# Fitting an antibody to an acidic face of a winged helix protein

How does an antibody grip a surface where carboxylates crowd around hydrophobic side chains? Covering the greasy parts takes water away from nearby charges, which then need new partners. This is the problem posed by a winged helix-turn-helix domain-containing protein from an unclassified Halobaculum.

Target sequence: MPETTQNRWEEEDMKRQRLSEPSGWLHLTSNDHAQLLVDALIDGYPDSFNKTELADFAGVSRDTVYDHIELLEELDVAEDVNRGKQTRYRFDPDSDVSDAILAVDAAVQSAQEMDENC

Starting antibody Fv: VH: EVQLQESGPGLVKPSETLSLTCTVSGFSVSRLHISWVRQPPGKGLEWLGVMDVLGRTSYNSVFKSRLTISKDNSKNQVSLKLSSVTAADTAVYYCARLESLYGGFHYWGQGTLVTVSS VL: DIVLTQSPDSLAVSLGERATINCRASESPPEGSVTLLHWFQQKPGQPPKLLIYRASRRASGIPDRFSGSGSRTDFTLTISSLQAEDVAVYYCHQLVDNPHTFGGGTKVEIK

Folding the sequences together gives this model.
């Protein structure tokens, strides 16, 4: 087997492996629509949203909210806030994943501000 | 850099309507909760109300019957109207962003003094 | 409405000594709710400045001599070693329930 062919096969296998068995980082960050939902939930806190309100505020379809909100609940990034009525969602600031998201957001903003000031 | 700036008449006659505008620069008002807070001379802070990211309002119950907060996304502004003013409404008026999950998204305007006098 | 009662109304503390400010809420948030209680510092002629958010977390750029603690109805702001620049009025503020409210303020001075 030529070295070039062997290296190409190994690279494709590694990409496939990463995508099929994602790390926590890839699991959280691999979908742009889920990230827009997280961004909207953070912006809106402490308010809660029904699916239509969240879709409108995040700039995505209601079907996109339906497709991704369960993942955000599984990660404890979003919580279902029952007011004795329809299901409403809110950012859950007390989870480890949410704390990490907020810390990353703050760190990125800080790094960008320092670069602009230099 | 996000900045909030209050503007409006510094002198208002009793029984008339106090009208102020908060102009937001450096960020979209559509993604901010904007609160109005006032401070009578030599006294403490009084929360008046908030315009949330969904365009909903909540008011301090003491002022609810006289208070209107509105938002104009195209001008990046949030406005305050307080009707039937008396000398007791003389205060420095602030607009502020008070809802944050971390220490880096809190902003206050510089404040504007409104005097209610004949 | 949630009423926030601060004590004391004023406090005189020697440089380098501890200052303790209390804030008591008239109602407890529902069990499991996030505590949205903030502490602000205000110096004459300036707007308020965020010190502590969510009861116990220091805002960006705030010295570690400032700390917050408490839960449910009883909250405390502590300045572990008072500095001259800490002379100000301090306010607690809650966003747990509408209407959002402020405490009456505590003026801190150097003894």
């Amino acid at each position: 087997m030529p070295e070039t062919t062997q290296n190409r096969w190994e690279e494709e296998d590694m990409k496939r492996q990463r995508l099929s068995e994602p790390s926590g980082w890839l699991h959280l960050t691999s979908n742009d629509h889920a990230q827009l939902l997280v961004d909207a939930l953070i912006d809106g806190y402490p308010d809660s949203f029904n699916k239509t309100e969240l879709a409108d505020f995040a700039g995505v379809s209601r079907d996109t909210v339906y497709d991704h909100i369960e993942l955000l609940e599984e990660l404890d990034v979003a919580e279902d806030v029952n007011r004795g009525k329809q299901t409403r969602y809110r950012f859950d600031p007390d989870s480890d994943v949410s704390d990490a998201i907020l810390a990353v957001d703050a760190a990125v903003q800080s790094a960008q501000e320092m670069d602009e000031n230099c | 850099e996000v900045q909030l700036q209050e503007s409006g008449p510094g002198l208002v006659k009793p029984s008339e309507t106090l009208s102020l505008t908060c102009t937001v620069s450096g960020f979209s008002v559509s993604r901010l909760h904007i609160s109005w807070v006032r401070q009578p001379p030599g006294k403490g802070l009084e929360w008046l109300g908030v315009m949330d990211v969904l365009g909903r309002t909540s008011y301090n119950s003491v002022f609810k019957s006289r208070l209107t907060i509105s938002k104009d996304n195209s001008k990046n502004q949030v406005s305050l109207k307080l009707s039937s003013v008396t000398a007791a409404d003389t205060a420095v008026y602030y607009c502020a962003r008070l809802e944050s999950l971390y220490g880096g998204f809190h902003y206050w305007g510089q404040g504007t003094l409104v005097t209610v006098s004949s | 409405d949630i009423v926030l009662t601060q004590s004391p109304d004023s406090l005189a503390v020697s440089l380098g000594e501890r200052a303790t400010i209390n804030c008591r809420a008239s109602e407890s948030p529902p069990e499991g709710s996030v505590t949205l209680l903030h502490w602000f510092q205000q110096k004459p002629g300036q707007p308020p400045k965020l010190l502590i958010y969510r009861a116990s977390r220091r805002a960006s750029g705030i010295p570690d001599r400032f700390s917050g603690s408490g839960s449910r109805t009883d909250f405390t702001l502590t300045i572990s070693s008072l500095q001259a620049e800490d002379v100000a009025v301090y306010y607690c503020h809650q966003l747990v329930d509408n209407p959002h409210t402020f405490g009456g303020g505590t003026k801190v001075e150097i003894k």

Structures and outcomes alike come from prediction, with no assay behind them. Numbering is sequential along each chain; antibody residues are marked heavy or light. Each step is compared with the baseline, the best design so far.

## Step 1

With heavy Glu99Met + Leu101Glu + Tyr102Phe, predicted affinity falls. The variant cannot be placed reliably, so only the old contacts offer clues. Heavy Leu101 sits among target Ile42, Tyr45, Phe91, Pro93 and Leu102, probably a poor home for a carboxylate. Phenylalanine also lacks the hydroxyl of heavy Tyr102, which hydrogen-bonds to target Asp105.

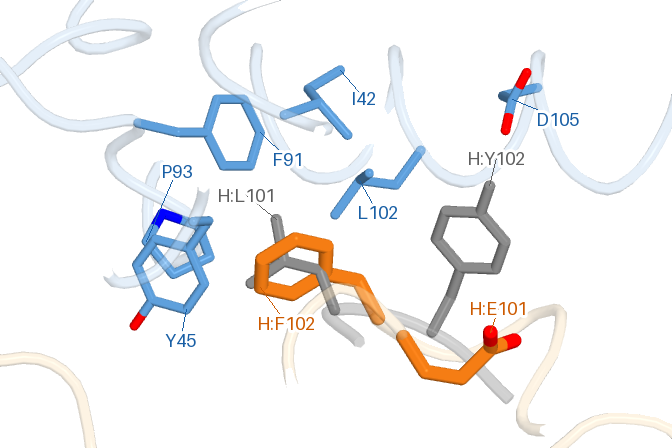
Heavy Tyr102Phe and Leu101Glu near target Ile42, Phe91 and Asp105, with old side chains gray, new ones orange and target residues blue. In every panel, a dashed line is a polar contact in that particular model; some don't hold up in repeat predictions, and the text doesn't count them.

## Step 2

Predicted affinity falls sharply for heavy His33Thr + Val53Trp + Arg97Lys with light Arg54Met. Again the binding geometry is uncertain. Threonine may be too short to reach the target's Gly44 and Tyr45 backbone as heavy His33 does, and methionine cannot keep light Arg54's salt bridge to target Asp94.

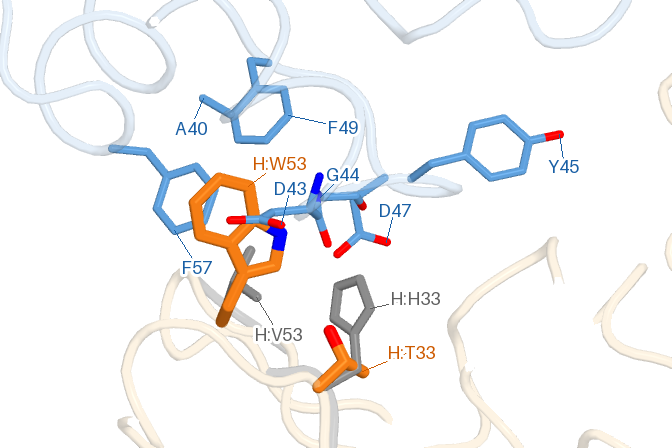
Heavy Val53Trp and His33Thr, overlaid on the earlier pose, near target Gly44, Tyr45 and Phe57.

## Step 3

Heavy His33Gln + Tyr102Arg + Gly103Pro raises predicted affinity. Heavy Gln33 extends the backbone hydrogen bonding to target Asp43, alongside Gly44 and Tyr45. Heavy Arg102 trades tyrosine's hydrogen bond to target Asp105 for a salt bridge to Asp43, and leans on Ile42. Either could help, as might stiffening of CDR-H3 by proline, which has no lasting target contact. All three carry forward.

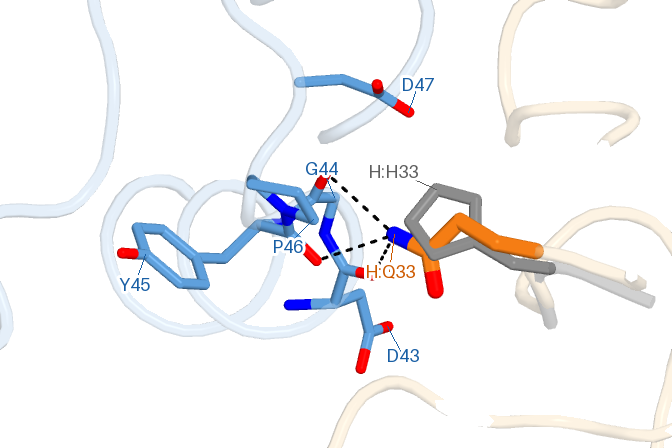
Heavy His33Gln beside target Asp43, Gly44 and Tyr45.

## Step 4

Heavy Arg31Lys + Leu54Met + Arg102Ile brings a large fall in predicted affinity, with no dependable pose. In the baseline, heavy Arg31 pairs with target Asp39 and Asp43, while heavy Leu54 rests on target Phe49 and Glu53. Lysine keeps the charge at heavy 31, but isoleucine removes it at heavy 102, a plausible cost beside these acids.

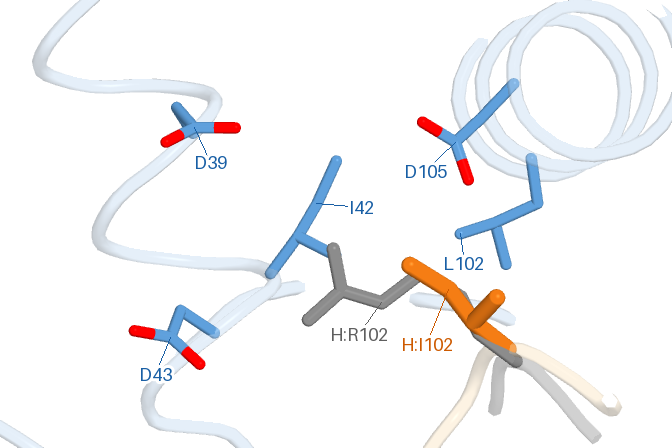
Heavy Arg102Ile near target Asp39, Ile42, Asp43 and Asp105.

## Step 5

Predicted affinity falls with heavy Ser30Phe + Arg31Tyr + Leu101Met. Heavy Tyr31 lies against target Phe57, giving up both of arginine's salt bridges. Heavy Met101 stays in the hydrophobic pocket but loses target Pro93, and heavy Phe30 finds no stable partner. The added aromatic surface apparently does not cover these losses.

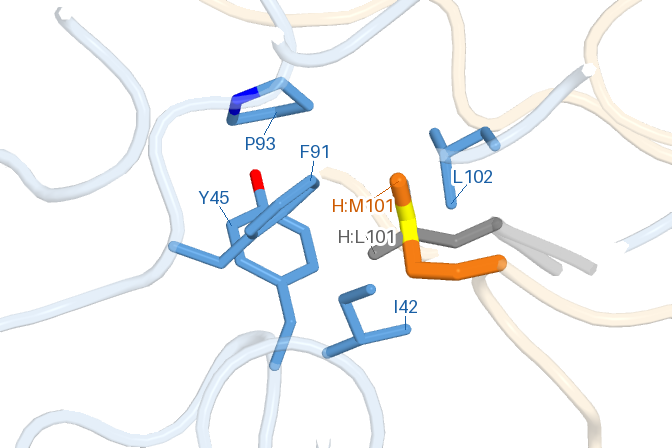
Heavy Leu101Met among target Ile42, Tyr45, Phe91, Pro93 and Leu102.

## Step 6

For heavy Asp52Lys + Gly104Asn with light Thr35Val, predicted affinity rises. Heavy Asp52 held a negative charge against target Asp47; lysine removes that likely repulsion, and nearby heavy Arg56 now forms a salt bridge to Asp47. Heavy Asn104 adds hydrogen bonds to target Gln109 and Glu113, while light Val35 stays off the interface. All three join the baseline.

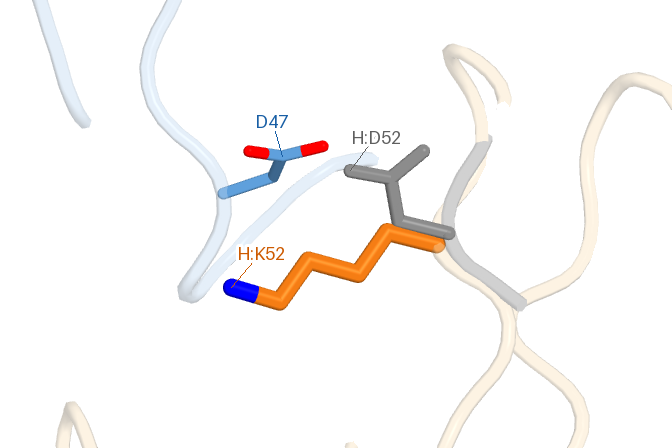
Heavy Asp52Lys next to target Asp47.

## Step 7

Heavy Val53Pro with light Leu36Glu + Ala55Leu + Pro99Leu makes predicted affinity rise. Light Glu36 keeps leucine's contact with target Tyr45 and adds a hydrogen bond. Heavy Pro53 retains only target Phe57 of valine's partners, but heavy Lys52 gains a salt bridge to target Asp47, perhaps through a reshaped CDR-H2. The two new leucines make no persistent target contact. All four are kept.

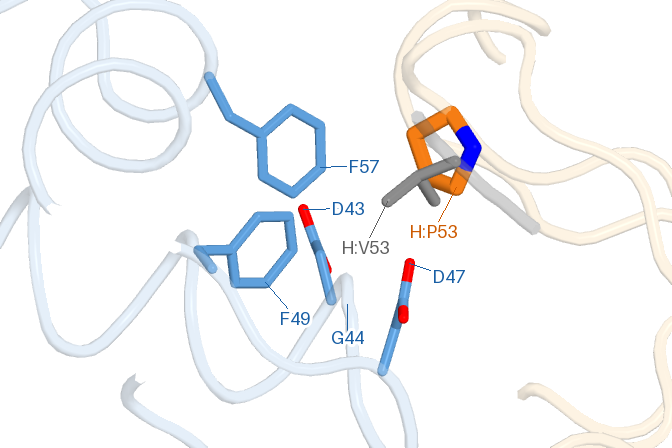
Heavy Val53Pro near target Gly44, Phe49 and Phe57.

## Step 8

With heavy Lys52Tyr + Pro53Leu + Arg102Phe, predicted affinity falls steeply. The salt bridges from heavy 52 to target Asp47 and heavy 102 to target Asp43 both disappear. Heavy Phe102 gains contact with target Leu102 and Asp105, but the antibody shifts and heavy Leu54 leaves target Phe49 and Glu53.

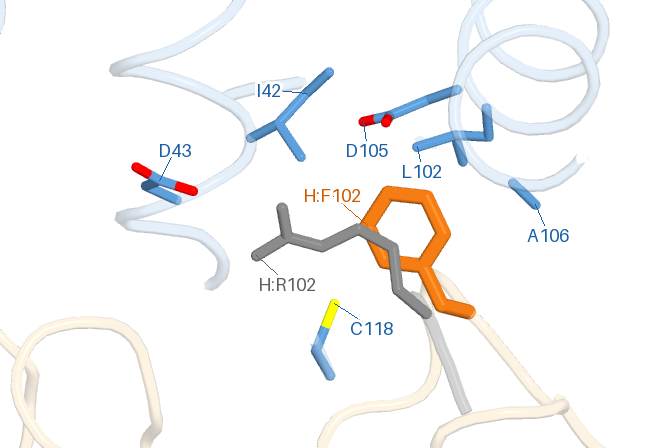
Heavy Arg102Phe near target Ile42, Asp43, Leu102 and Asp105.

## Step 9

A large fall in predicted affinity follows heavy Leu101Met + Arg102Asp + Phe105Tyr. Heavy Asp102 exchanges the salt bridge to target Asp43 for a probable repulsion with Asp105, and heavy Met101 misses target Ile42. A new hydrogen bond from heavy Tyr105 to target Gln109 seems too little to compensate.

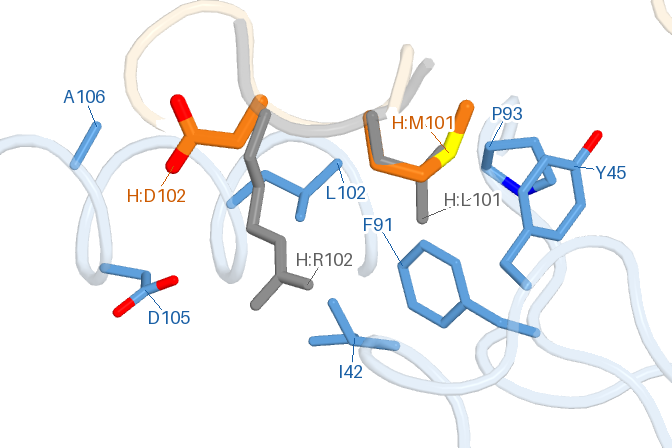
Heavy Leu101Met and Arg102Asp near target Ile42, Phe91 and Asp105.

## Step 10

Heavy Arg102Leu with light Gly32Asp + Glu36Tyr sends predicted affinity far down. Light Tyr36 preserves the hydrogen bond to target Tyr45, and light Asp32, like glycine, only grazes target Arg90. Suspicion therefore falls on heavy 102, where leucine meets target Leu102 and Asp105 but abandons Ile42 and the Asp43 salt bridge.

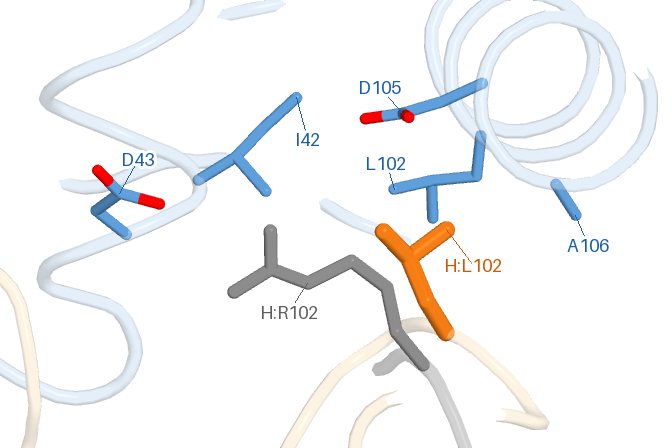
Heavy Arg102Leu near target Ile42, Asp43, Leu102 and Asp105.

## Step 11

Predicted affinity falls for light Val34Thr + Leu95Pro + Asn98Arg. Light Thr34 gains hydrogen bonds to target Glu79, Arg90 and Asp94, and light Pro95 keeps contact with target Pro46. Light Arg98 reaches target Asp47 but also approaches the like charge of Arg88. The pose moves, pulling heavy Pro53 off target Phe57, so the new bonds may come at the heavy chain's expense.

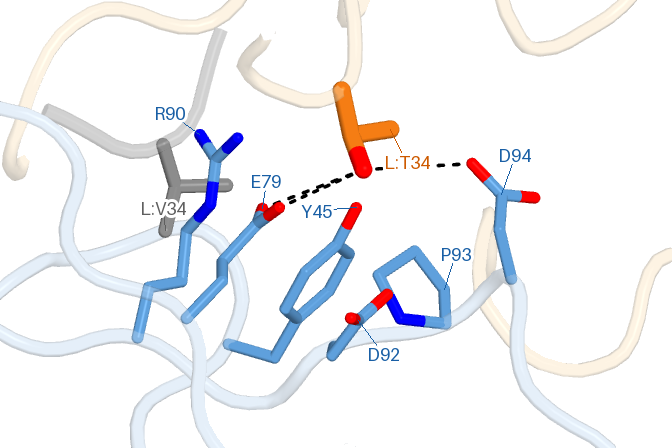
Light Val34Thr near target Glu79, Arg90 and Asp94, with the old antibody overlaid on the new pose.

## Step 12

Under heavy Pro53Asp + Arg56Gly + Arg102Met + Phe105Leu, predicted affinity falls sharply. Losing both arginines removes salt bridges to target Asp43, Asp47 and Glu53, while heavy Asp53 brings negative charge toward target Asp47. Heavy Leu105 also loses phenylalanine's contact with target Gln109. The damage could be widely shared.

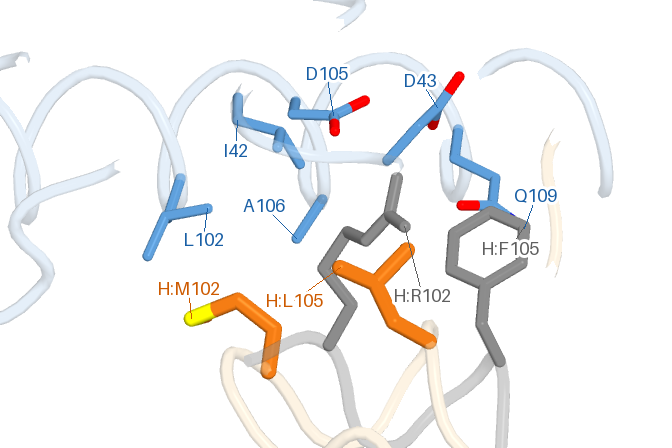
Heavy Arg102Met and Phe105Leu near target Asp43, Leu102 and Gln109.

## Step 13

Heavy Leu54Ile + Leu101Met with light Arg54Glu produces a steep fall in predicted affinity. Heavy Ile54 keeps leucine's partners, heavy Met101 again misses target Ile42, and light Glu54 loses only glancing contacts. These changes hardly explain so large a fall, though reversing a charge near an acidic target may contribute.

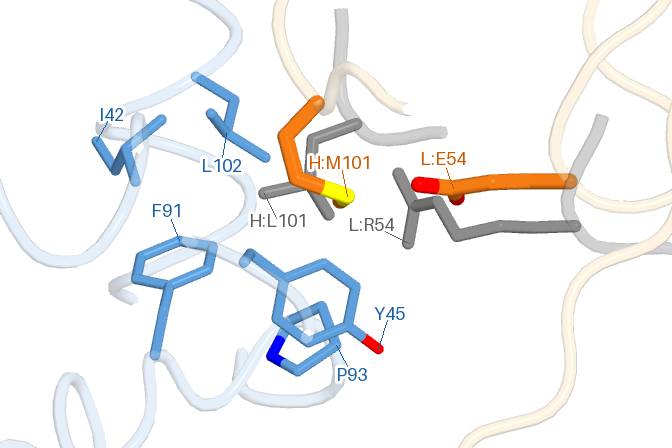
Heavy Leu101Met and light Arg54Glu near target Ile42, Pro93 and Leu102.

## Step 14

With heavy Lys52Gly and light Pro30Ser + Gly32Asp + Leu37His, predicted affinity holds about level, and the baseline stays. Target Asp47 loses its salt bridges to heavy 52 and 56, while light Asp32 gains one to target Arg83. Light 30 and 37 remain out of contact. Either the exchange balances, or avoiding an acid at heavy 52 matters more than having a base.

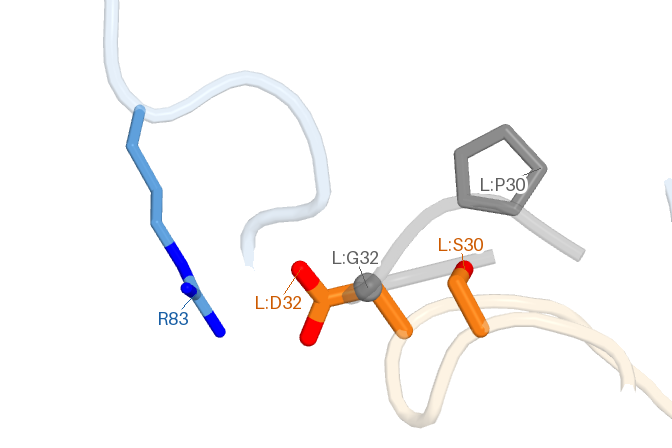
Light Gly32Asp and Pro30Ser, with target Arg83.

## Step 15

Heavy Pro53Glu + Arg56Asn + Arg97Tyr lowers predicted affinity. Heavy Glu53 still touches target Phe57 but puts a carboxylate near Asp47, and heavy Asn56 forfeits the salt bridges to target Asp47 and Glu53. Heavy Tyr97 loses only a faint contact. As in step 12, a more negative CDR-H2 looks unfavorable.

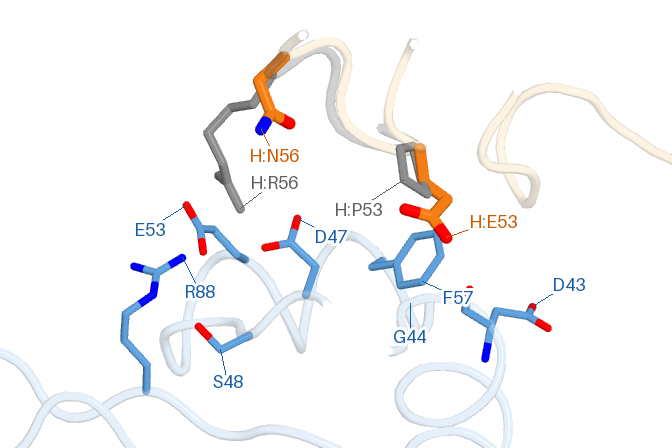
Heavy Arg56Asn and Pro53Glu near target Asp47, Glu53 and Phe57.

## Step 16

Predicted affinity falls with heavy Arg31Tyr + Lys52Leu + Leu54Ile. Salt bridges to target Asp39 and Asp43 vanish at heavy 31, as does one to Asp47 at heavy 52, and heavy Ile54 slips off target Glu53. Since step 14 tolerates losing the lysine, heavy Arg31 is the likelier loss to matter.

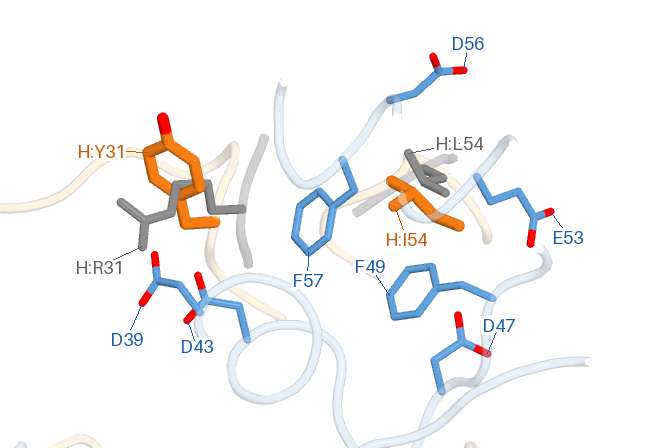
Heavy Leu54Ile and Arg31Tyr near target Asp39, Asp43, Phe49 and Glu53.

## What the target wants

The best design combines the replacements of steps 3, 6 and 7. Its predicted affinity is far above the start's, and its interface is modelled with confidence.

Final antibody Fv: VH: EVQLQESGPGLVKPSETLSLTCTVSGFSVSRLQISWVRQPPGKGLEWLGVMKPLGRTSYNSVFKSRLTISKDNSKNQVSLKLSSVTAADTAVYYCARLESLRPNFHYWGQGTLVTVSS VL: DIVLTQSPDSLAVSLGERATINCRASESPPEGSVVELHWFQQKPGQPPKLLIYRLSRRASGIPDRFSGSGSRTDFTLTISSLQAEDVAVYYCHQLVDNLHTFGGGTKVEIK

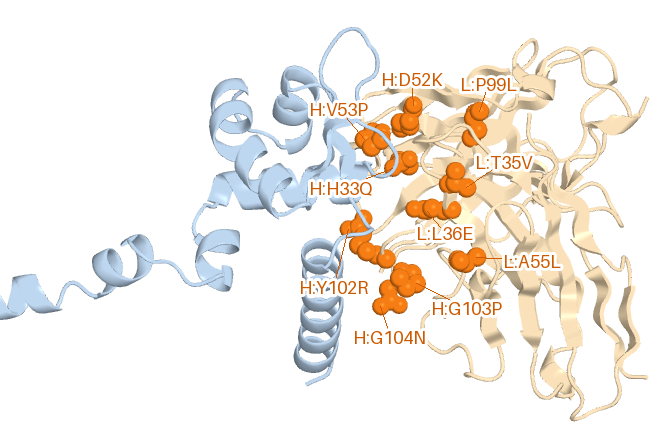
The final complex, target pale blue and antibody pale orange, with side chains that differ from the start as orange spheres.

No replacement is tested alone, so these preferences are inferences. The predictions favor arginines at heavy 31 and 102, facing target Asp39 and Asp43. Every variant that gives up heavy Arg102 fares far worse. They also favor heavy Arg56 by target Asp47 and Glu53, with lysine useful but apparently dispensable at heavy 52.

Between these charges, the predictions favor leucine at heavy 101, in the pocket lined by target Ile42, Tyr45, Phe91, Pro93 and Leu102; even methionine appears only in poorer variants. Nonpolar heavy Pro53 and Leu54 cover target Phe57 and Phe49. Heavy Gln33 supplies hydrogen bonds to the target backbone from Asp43 to Tyr45, and light Glu36 supplies another to Tyr45.

The predictions argue against acids at heavy 52, 53, 101 and 102, against trading the heavy-chain arginines for hydrophobic bulk, and against new contacts that move the antibody out of its established pose.